The target is small ubiquitin-related modifier (SUMO), a protein that cells attach to other proteins to regulate them. The site spans part of its beta sheet, the neighbouring loops and a short helix, mixing hydrophobic side chains with acidic ones.

Target sequence: MAEEKPKEGVKTENDHINLKVAGQDGSVVQFKINRHTPLSKLMKAYCERQGLSMRQIRFRFDGQPINETDTPAQLATEDDDTIVVFQQQT

The binder is an antibody Fv, starting from: VH: QVQLVQSGAEVKKPGASVKVSCKGSGYTFTYYYMHWVRQAPGQRLEWIGEIGTHIATPKYNQKFKGRVTLTVDISASTAYMELSSLRSEDTAVYYCARNNSPQDRISGLAIWGQGTLVTVSS VL: DVVMTQSPLSLPVTPGEPASISCRSSQSLLDAFGRQSLNWYLQKPGQSPQLLIYGASNRASGVPDRFSGSGSGTDFTLKISRVEAEDVGVYYCMQHIRSSATFGQGTKVEIK

In silico complex, binder last:
Amino acid sequence: MAEEKPKEGVKTENDHINLKVAGQDGSVVQFKINRHTPLSKLMKAYCERQGLSMRQIRFRFDGQPINETDTPAQLATEDDDTIVVFQQQT
Amino acid sequence: QVQLVQSGAEVKKPGASVKVSCKGSGYTFTYYYMHWVRQAPGQRLEWIGEIGTHIATPKYNQKFKGRVTLTVDISASTAYMELSSLRSEDTAVYYCARNNSPQDRISGLAIWGQGTLVTVSS
Amino acid sequence: DVVMTQSPLSLPVTPGEPASISCRSSQSLLDAFGRQSLNWYLQKPGQSPQLLIYGASNRASGVPDRFSGSGSGTDFTLKISRVEAEDVGVYYCMQHIRSSATFGQGTKVEIK
């Protein structure tokens, strides 16, 4: 017996966290997302809610760009962590 | 030219509260995080917490949670640290410090205030 | 909690000689972006701390090139290639990998 099977709860709906998305105008929108769901879903939801285009803005966590496939688990985000939104610079 | 200027020394009784101010100048206040660090006499540096000035959302060292409150006044480019229920072991120099890279809270503390001595005497 | 352990805690030096300070963390300091969340500070007598090294190996603005940082994961080193009299003080490593930060105990560097 080399290793035990991971607990089922590791991949269940109980793995959700709350993340805040903050604009430079001081606005904050909160999202609840599964730790294993790509953050692109959060980014798209934010853009739809705010009436923004994904091409017009960039998302960063701890000063670093977020890739479309990054997940909360991969970035080691914690509950109530904040993602910051910037305008795309020309 | 970037500066953090803190309020002056304080002498307090046990059980009181203290509020230390930290005014930033020479940079865009909302692009950075403000951290608070203390140092008791002869002791190591101890991190108290941080606040993202653009959204005013603090994070605290759990040792101080419940006794410390971090706030900002963006219009005055000033951060505040309030510590309540003071004890003699809270006697220390309290520093504010700004992070190194814009919007990157973990990039190191590049700019430090001059420190504020808080003395709690019984 | 991430525990930071420095050695030595006291380091007497002769000017012109090299110095080396070790810092070990109880957990890896590699973040999700490939950065080492380890910083070095010098606190000269009677002064506020000053940033020397960030991201384990990046020299802060205005810091002389005799200071260098290295290491990854849990083991980090600050080196001074030739100690000068102005380098005396207490050196601290600091981690900030997640939502809190922790300093090492400090290493007091002084002239013999």

HC and LC mark the binder's heavy and light chains, numbered sequentially rather than by an antibody scheme. Every structure and binding effect here is inferred by computation, not observed in an experiment. Each mutant is compared with the parent, meaning the best design up to that point.

## HC R105P

HC Arg105, in CDR-H3, lies against target Asp62 and forms a salt bridge with it. Put simply, R105P is predicted to make the antibody stick far less tightly. The mutant cannot be placed reliably on the target. Proline removes the positive charge and restricts the loop's backbone, and either could be responsible.

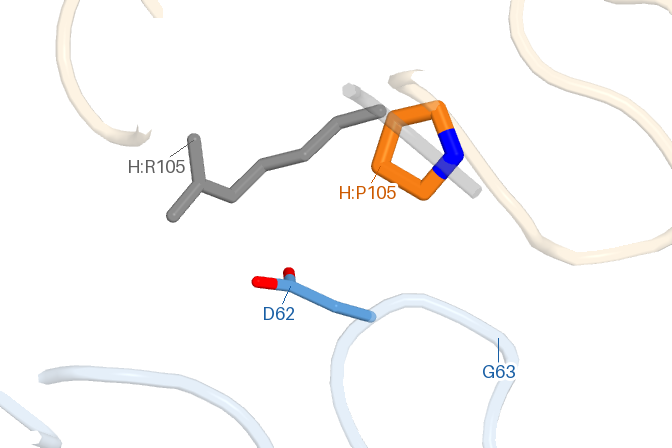
HC R105P beside target Asp62 and Gly63, with the old side chain gray, the new one orange and target residues blue. Only one of the repeated predictions is pictured each time, with dashes for its possible hydrogen bonds; a bond that most other predictions lack is treated as absent in the text.

## HC Q103F

HC Gln103, also in CDR-H3, rests on target Phe86 and makes a backbone-to-backbone hydrogen bond with target Gly63. According to the structural model, Q103F increases binding, so this mutant becomes the parent.

The backbone bond survives, and the ring meets target Gln24 and Val84 as well as Phe86. HC Ile55 also picks up target Ala22. A broad aromatic side chain probably covers this hydrophobic stretch of sheet better than a polar amide does.

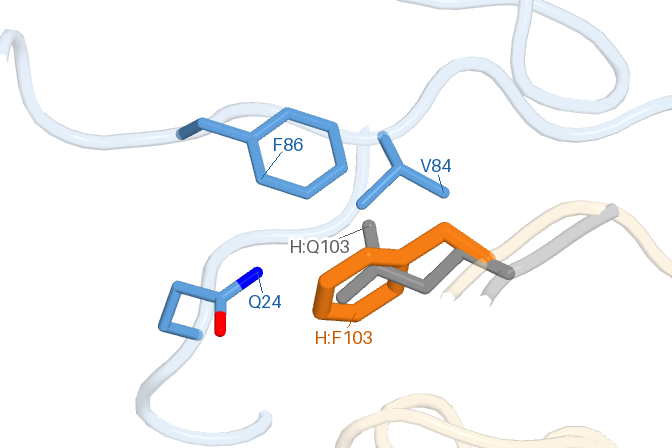
HC Q103F with target Gln24, Val84 and Phe86.

## HC F103I

F103I swaps the ring lying across target Gln24, Val84 and Phe86 for a branched aliphatic group. Predicted binding after this mutation is worse than the parent's.

Isoleucine still reaches Val84 and Phe86, but loses Gln24 and the bond to target Gly63, while HC Asp104 comes away from target Asp62. Hydrophobicity alone seems insufficient: branching close to the backbone may disturb how the loop sits.

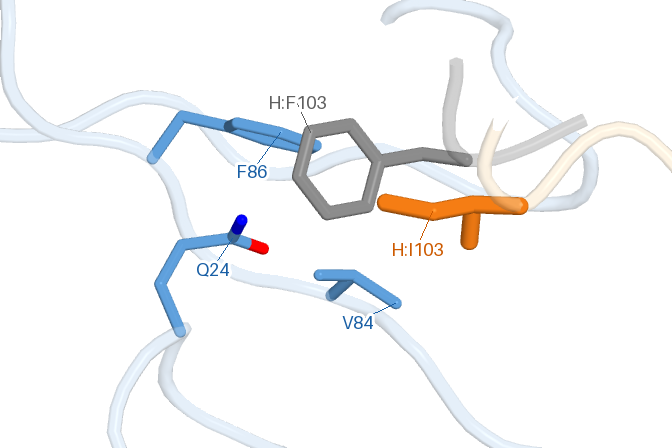
HC F103I with target Gln24, Val84 and Phe86.

## LC R35T/S99Y

LC Arg35, in CDR-L1, hydrogen bonds to the backbone of target Asp62 and leans on target Gln64. LC Ser99, in CDR-L3, hydrogen bonds to target Glu78. When R35T/S99Y modifies both, computed affinity falls sharply.

No dependable binding geometry emerges. Threonine is probably too short to stand in for arginine, and tyrosine may crowd the acidic loop, but their effects cannot be separated.

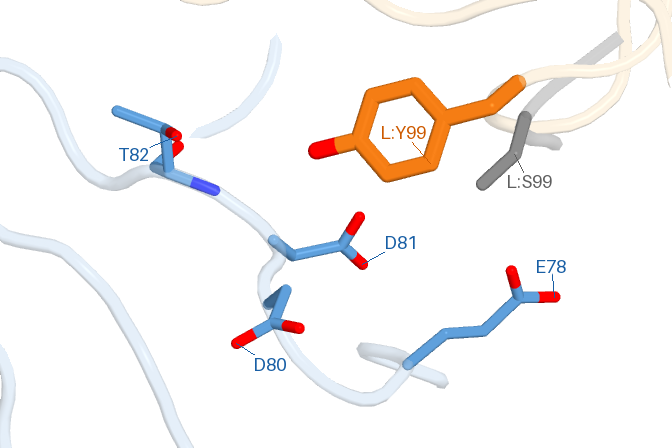
LC S99Y, overlaid on the parent's pose, with target Glu78, Asp80, Asp81 and Thr82.

## HC Y31I

HC Tyr31, in CDR-H1, only grazes target Gln24. With Y31I, the modelled hold on the target is essentially unchanged, and the parent stays. Isoleucine makes no lasting contact, which suggests that neither side chain contributes much at this edge of the interface.

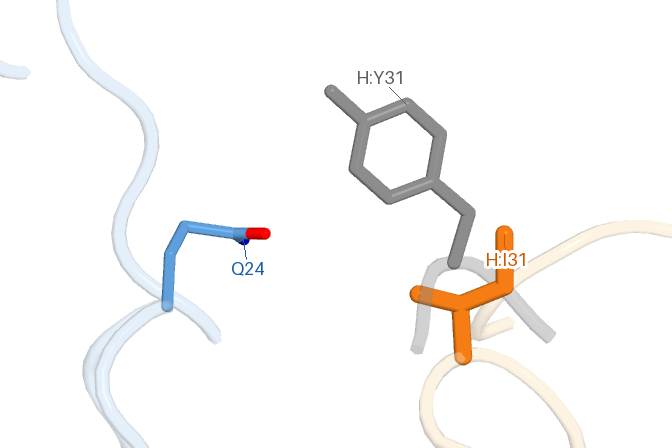
HC Y31I near target Gln24.

## LC R98Y

In the parent, LC Arg98 of CDR-L3 lies along target Glu78, forms salt bridges with it and target Asp81, and hydrogen bonds to the backbone of target Ala76. Versus the parent, R98Y is expected to bind far worse.

The mutant's contacts are too uncertain to describe. A likely explanation is that a rigid, neutral ring is a poor substitute for a flexible cation beside an acidic loop.

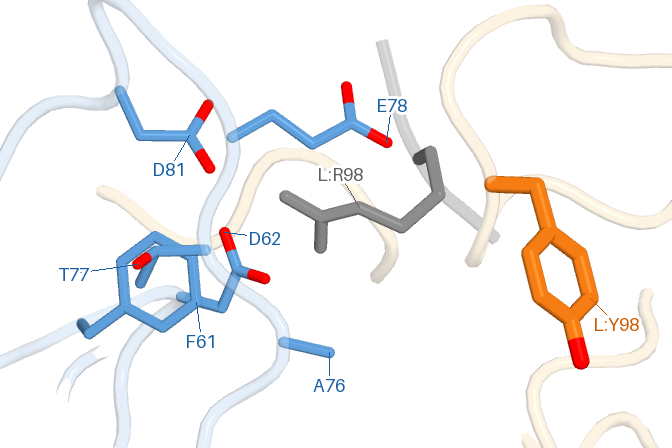
LC R98Y with target Phe61, Asp62, Ala76, Thr77, Glu78 and Asp81.

## HC D104N/LC R35Q

Both mutations turn a charged residue into an amide. HC Asp104, in CDR-H3, sits against target Asp62 and Gly63, while LC Arg35 engages the same loop at Asp62 and Gln64. In short, the pair is predicted to make the antibody stick much less tightly.

The model finds no convincing arrangement for the complex. This is another poor mutant lacking LC Arg35, which casts suspicion on that loss without clearing HC D104N.

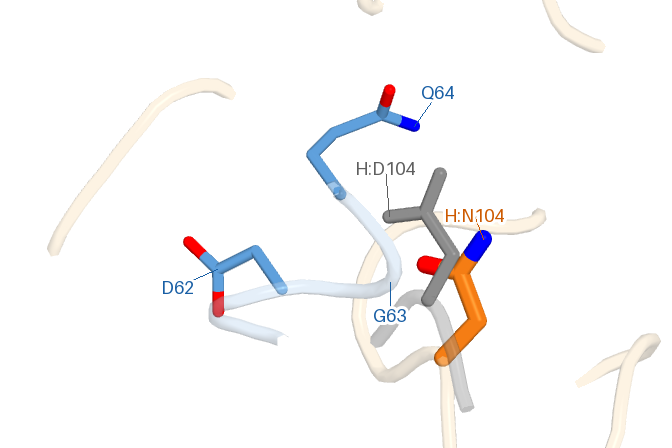
HC D104N with target Asp62, Gly63 and Gln64.

## HC Y33F

Y33F removes the hydroxyl from HC Tyr33, a CDR-H1 residue that just brushes target Val84. In the structural model, this leaves binding about the same, and the mutation is not kept. Phenylalanine has no persistent contact with the target, so the hydroxyl appears to matter little.

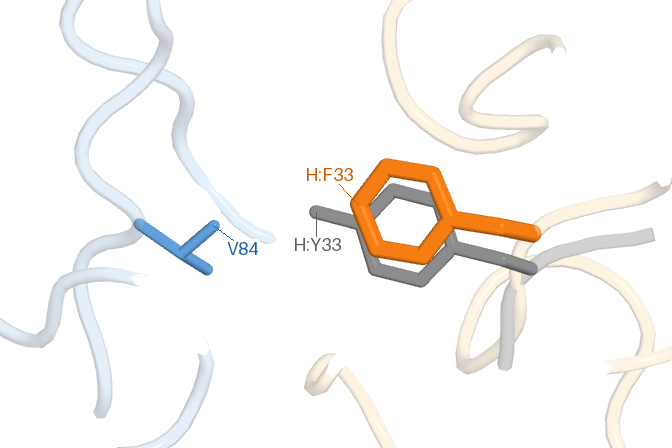
HC Y33F near target Val84.

## HC R105N

R105N puts a short, neutral amide in place of the arginine paired with target Asp62. Computed binding afterwards is far worse than the parent's, and the mutant has no well-defined position on the target.

Asparagine lacks proline's backbone restriction, yet both fare badly. The simplest reading is that this position needs arginine's charge, its reach, or both.

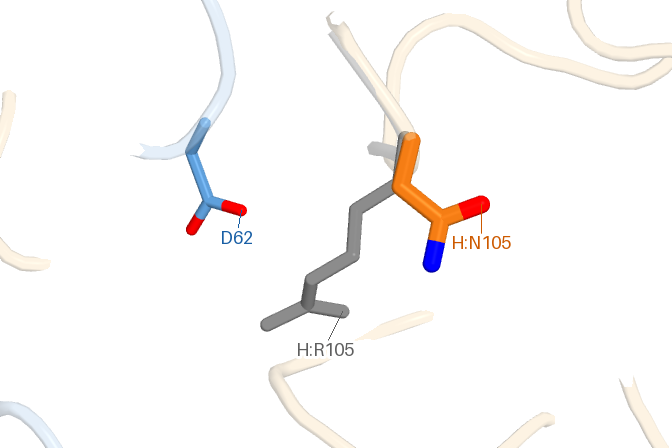
HC R105N beside target Asp62.

## LC F33S/R98H

LC Phe33, in CDR-L1, nestles against target Phe61, Gln64 and Leu75, while LC Arg98 holds target Ala76, Glu78 and Asp81. Once F33S/R98H is introduced, predicted affinity drops steeply.

There is no trustworthy structure to inspect. Serine gives up a large hydrophobic surface, and histidine is shorter than arginine and mostly neutral, so either mutation or both could cause the loss.

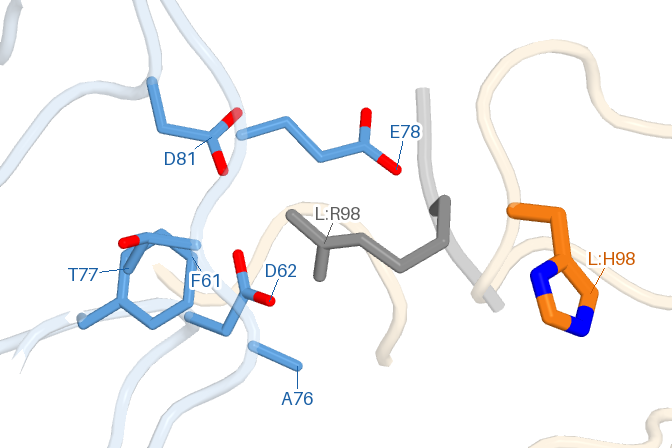
LC R98H, overlaid on the parent's pose, with target Phe61, Asp62, Ala76, Thr77, Glu78 and Asp81.

## LC R98A

R98A trims the arginine bridging target Glu78 and Asp81 to a methyl group. With this mutation, the modelled grip loosens.

Alanine makes no stable contact, and the effects spread across the interface. HC Ile55 leaves target Ala22, HC Phe103 loses its bond to target Gly63, and HC Arg105 no longer fits closely against target Asp62. LC Arg98 may therefore help orient the whole Fv. The penalty is smaller than with tyrosine, perhaps because alanine removes the charge without adding awkward bulk.

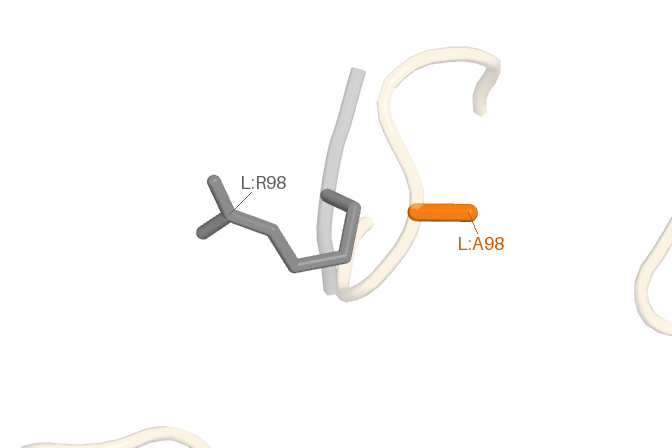
LC R98A, with the parent overlaid on the mutant's pose and no target residue close enough to draw.

## HC G52L

HC Gly52, in CDR-H2, has no side chain and no consistent contact with the target. Compared with the parent, G52L is predicted to bind far better. It is carried forward alongside HC Q103F.

Leucine settles on target Thr82, and its neighbours change partners. HC Ile55 trades Thr82 for target Gly26, while HC His54 meets target Gln24 and hydrogen bonds to the backbone of target Gly23. The gain plausibly comes both from filling empty space and from reseating CDR-H2 on the sheet.

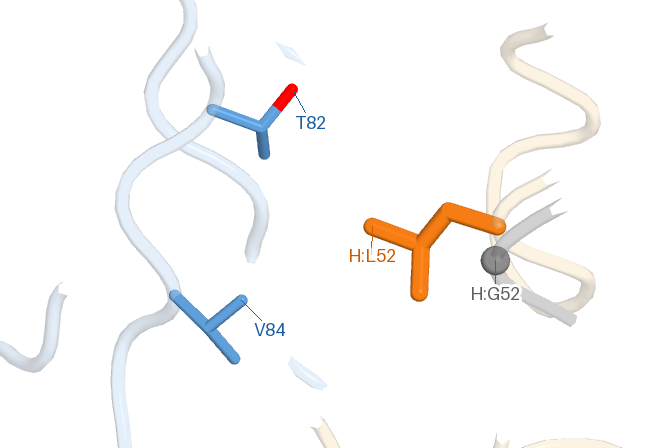
HC G52L with target Thr82 and Val84.

## HC I106Y/LC R35K

HC Ile106, in CDR-H3, makes only glancing contact with target Asp62. LC Arg35 bonds to that residue's backbone and rests on target Gln64. Simply put, HC I106Y/LC R35K is expected to make the antibody stick far less tightly.

The mutant's placement is unresolved. Lysine keeps the charge but lacks arginine's flat, hydrogen-bonding guanidinium group, which may matter here. The larger tyrosine could equally be disrupting CDR-H3.

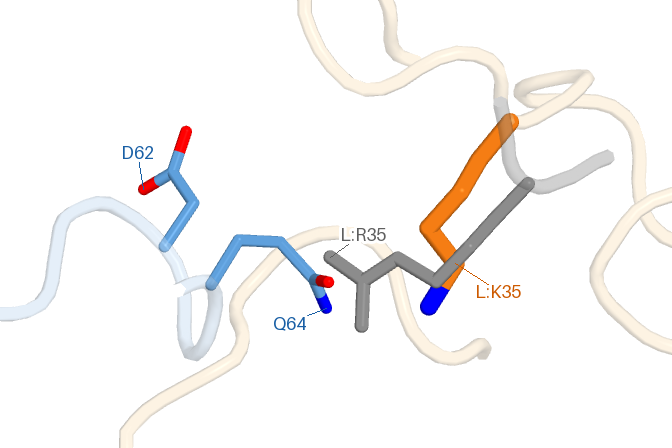
LC R35K with target Asp62 and Gln64.

## LC F33R/I97L

LC Phe33 covers target Phe61, Gln64 and Leu75, whereas LC Ile97, in CDR-L3, has no regular partner on the target. According to the model, F33R/I97L decreases binding.

The new arginine still touches Gln64 and Leu75, and hydrogen bonds to the target backbone at Phe61, Gln64 and Pro65. LC Leu97 remains disengaged. The added bonds may not repay the cost of losing the ring's packing against Phe61 and stripping water from a charge, although an indirect effect of I97L cannot be excluded.

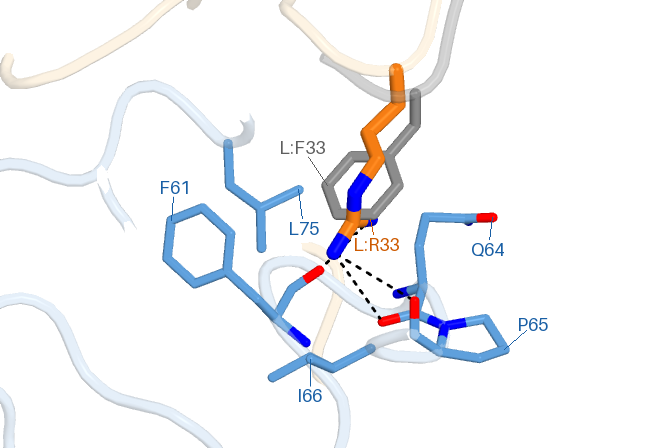
LC F33R with target Phe61, Gln64, Pro65, Ile66 and Leu75.

## HC H54L/F103Y

In the current parent, HC His54 bonds to the backbone of target Gly23 and touches target Gln24. HC Phe103 lies on target Val84 and Phe86, with its backbone bonded to target Gly63. Predicted binding after H54L/F103Y is better than the parent's, and both mutations are kept.

HC Leu54 gives up the hydrogen bond and fits against target Gln24 and Gly26, while HC Tyr103 preserves phenylalanine's contacts. HC Ile55 regains target Thr82 and HC Thr57 gains a hydrogen bond to target Lys20, though HC Asp104 loses touch with Gly63. The new contacts point to a better-seated CDR-H2, but neither mutation is tested alone, so the credit belongs to the pair.

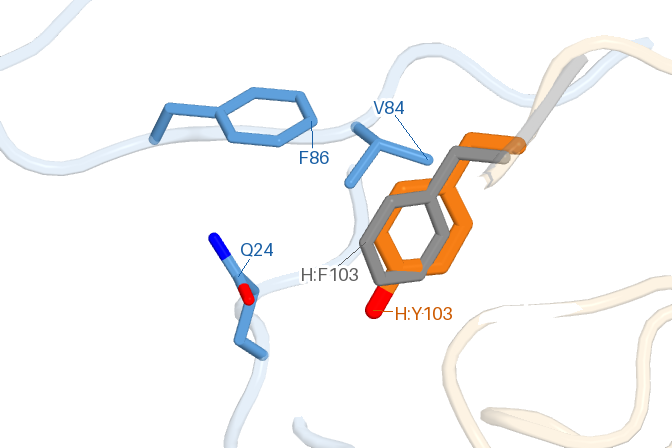
HC F103Y with target Gln24, Val84 and Phe86.

## What this target wants

The best design overall carries HC G52L/H54L/Q103Y and an unchanged LC. It is predicted to bind far better than the start, with a confidently modelled interface.

Final sequence: VH: QVQLVQSGAEVKKPGASVKVSCKGSGYTFTYYYMHWVRQAPGQRLEWIGEILTLIATPKYNQKFKGRVTLTVDISASTAYMELSSLRSEDTAVYYCARNNSPYDRISGLAIWGQGTLVTVSS VL: DVVMTQSPLSLPVTPGEPASISCRSSQSLLDAFGRQSLNWYLQKPGQSPQLLIYGASNRASGVPDRFSGSGSGTDFTLKISRVEAEDVGVYYCMQHIRSSATFGQGTKVEIK

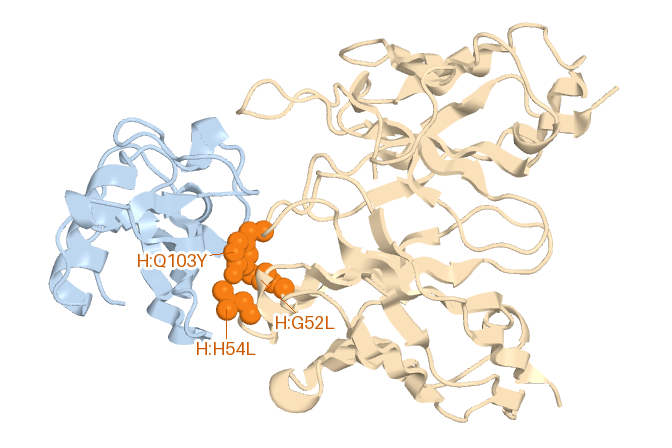
The whole final complex, with the target pale blue, the binder pale orange and side chains that differ from the start as orange spheres.

On the target's sheet, the predictions favor well-fitted hydrophobic side chains. That means an aromatic ring at HC 103 over target Val84 and Phe86, with the backbone bond to target Gly63 intact, and leucine at HC 52 against target Thr82. HC Leu54 and Tyr103 are favored as a pair.

Along the acidic loops, they favor arginine: HC Arg105 for target Asp62 and LC Arg98 for target Glu78. LC Phe33, Arg35 and Ser99 also look worth keeping, for aromatic packing in the first case and hydrogen bonds in the others, though that evidence comes only from double mutants. HC Lys59 forms a salt bridge with target Asp81 but is never varied.

The predictions argue against neutral replacements for HC Arg105 or LC Arg98, and against trading the HC 103 ring for isoleucine. The mutations tried at the peripheral HC positions 31 and 33 offer no expected gain.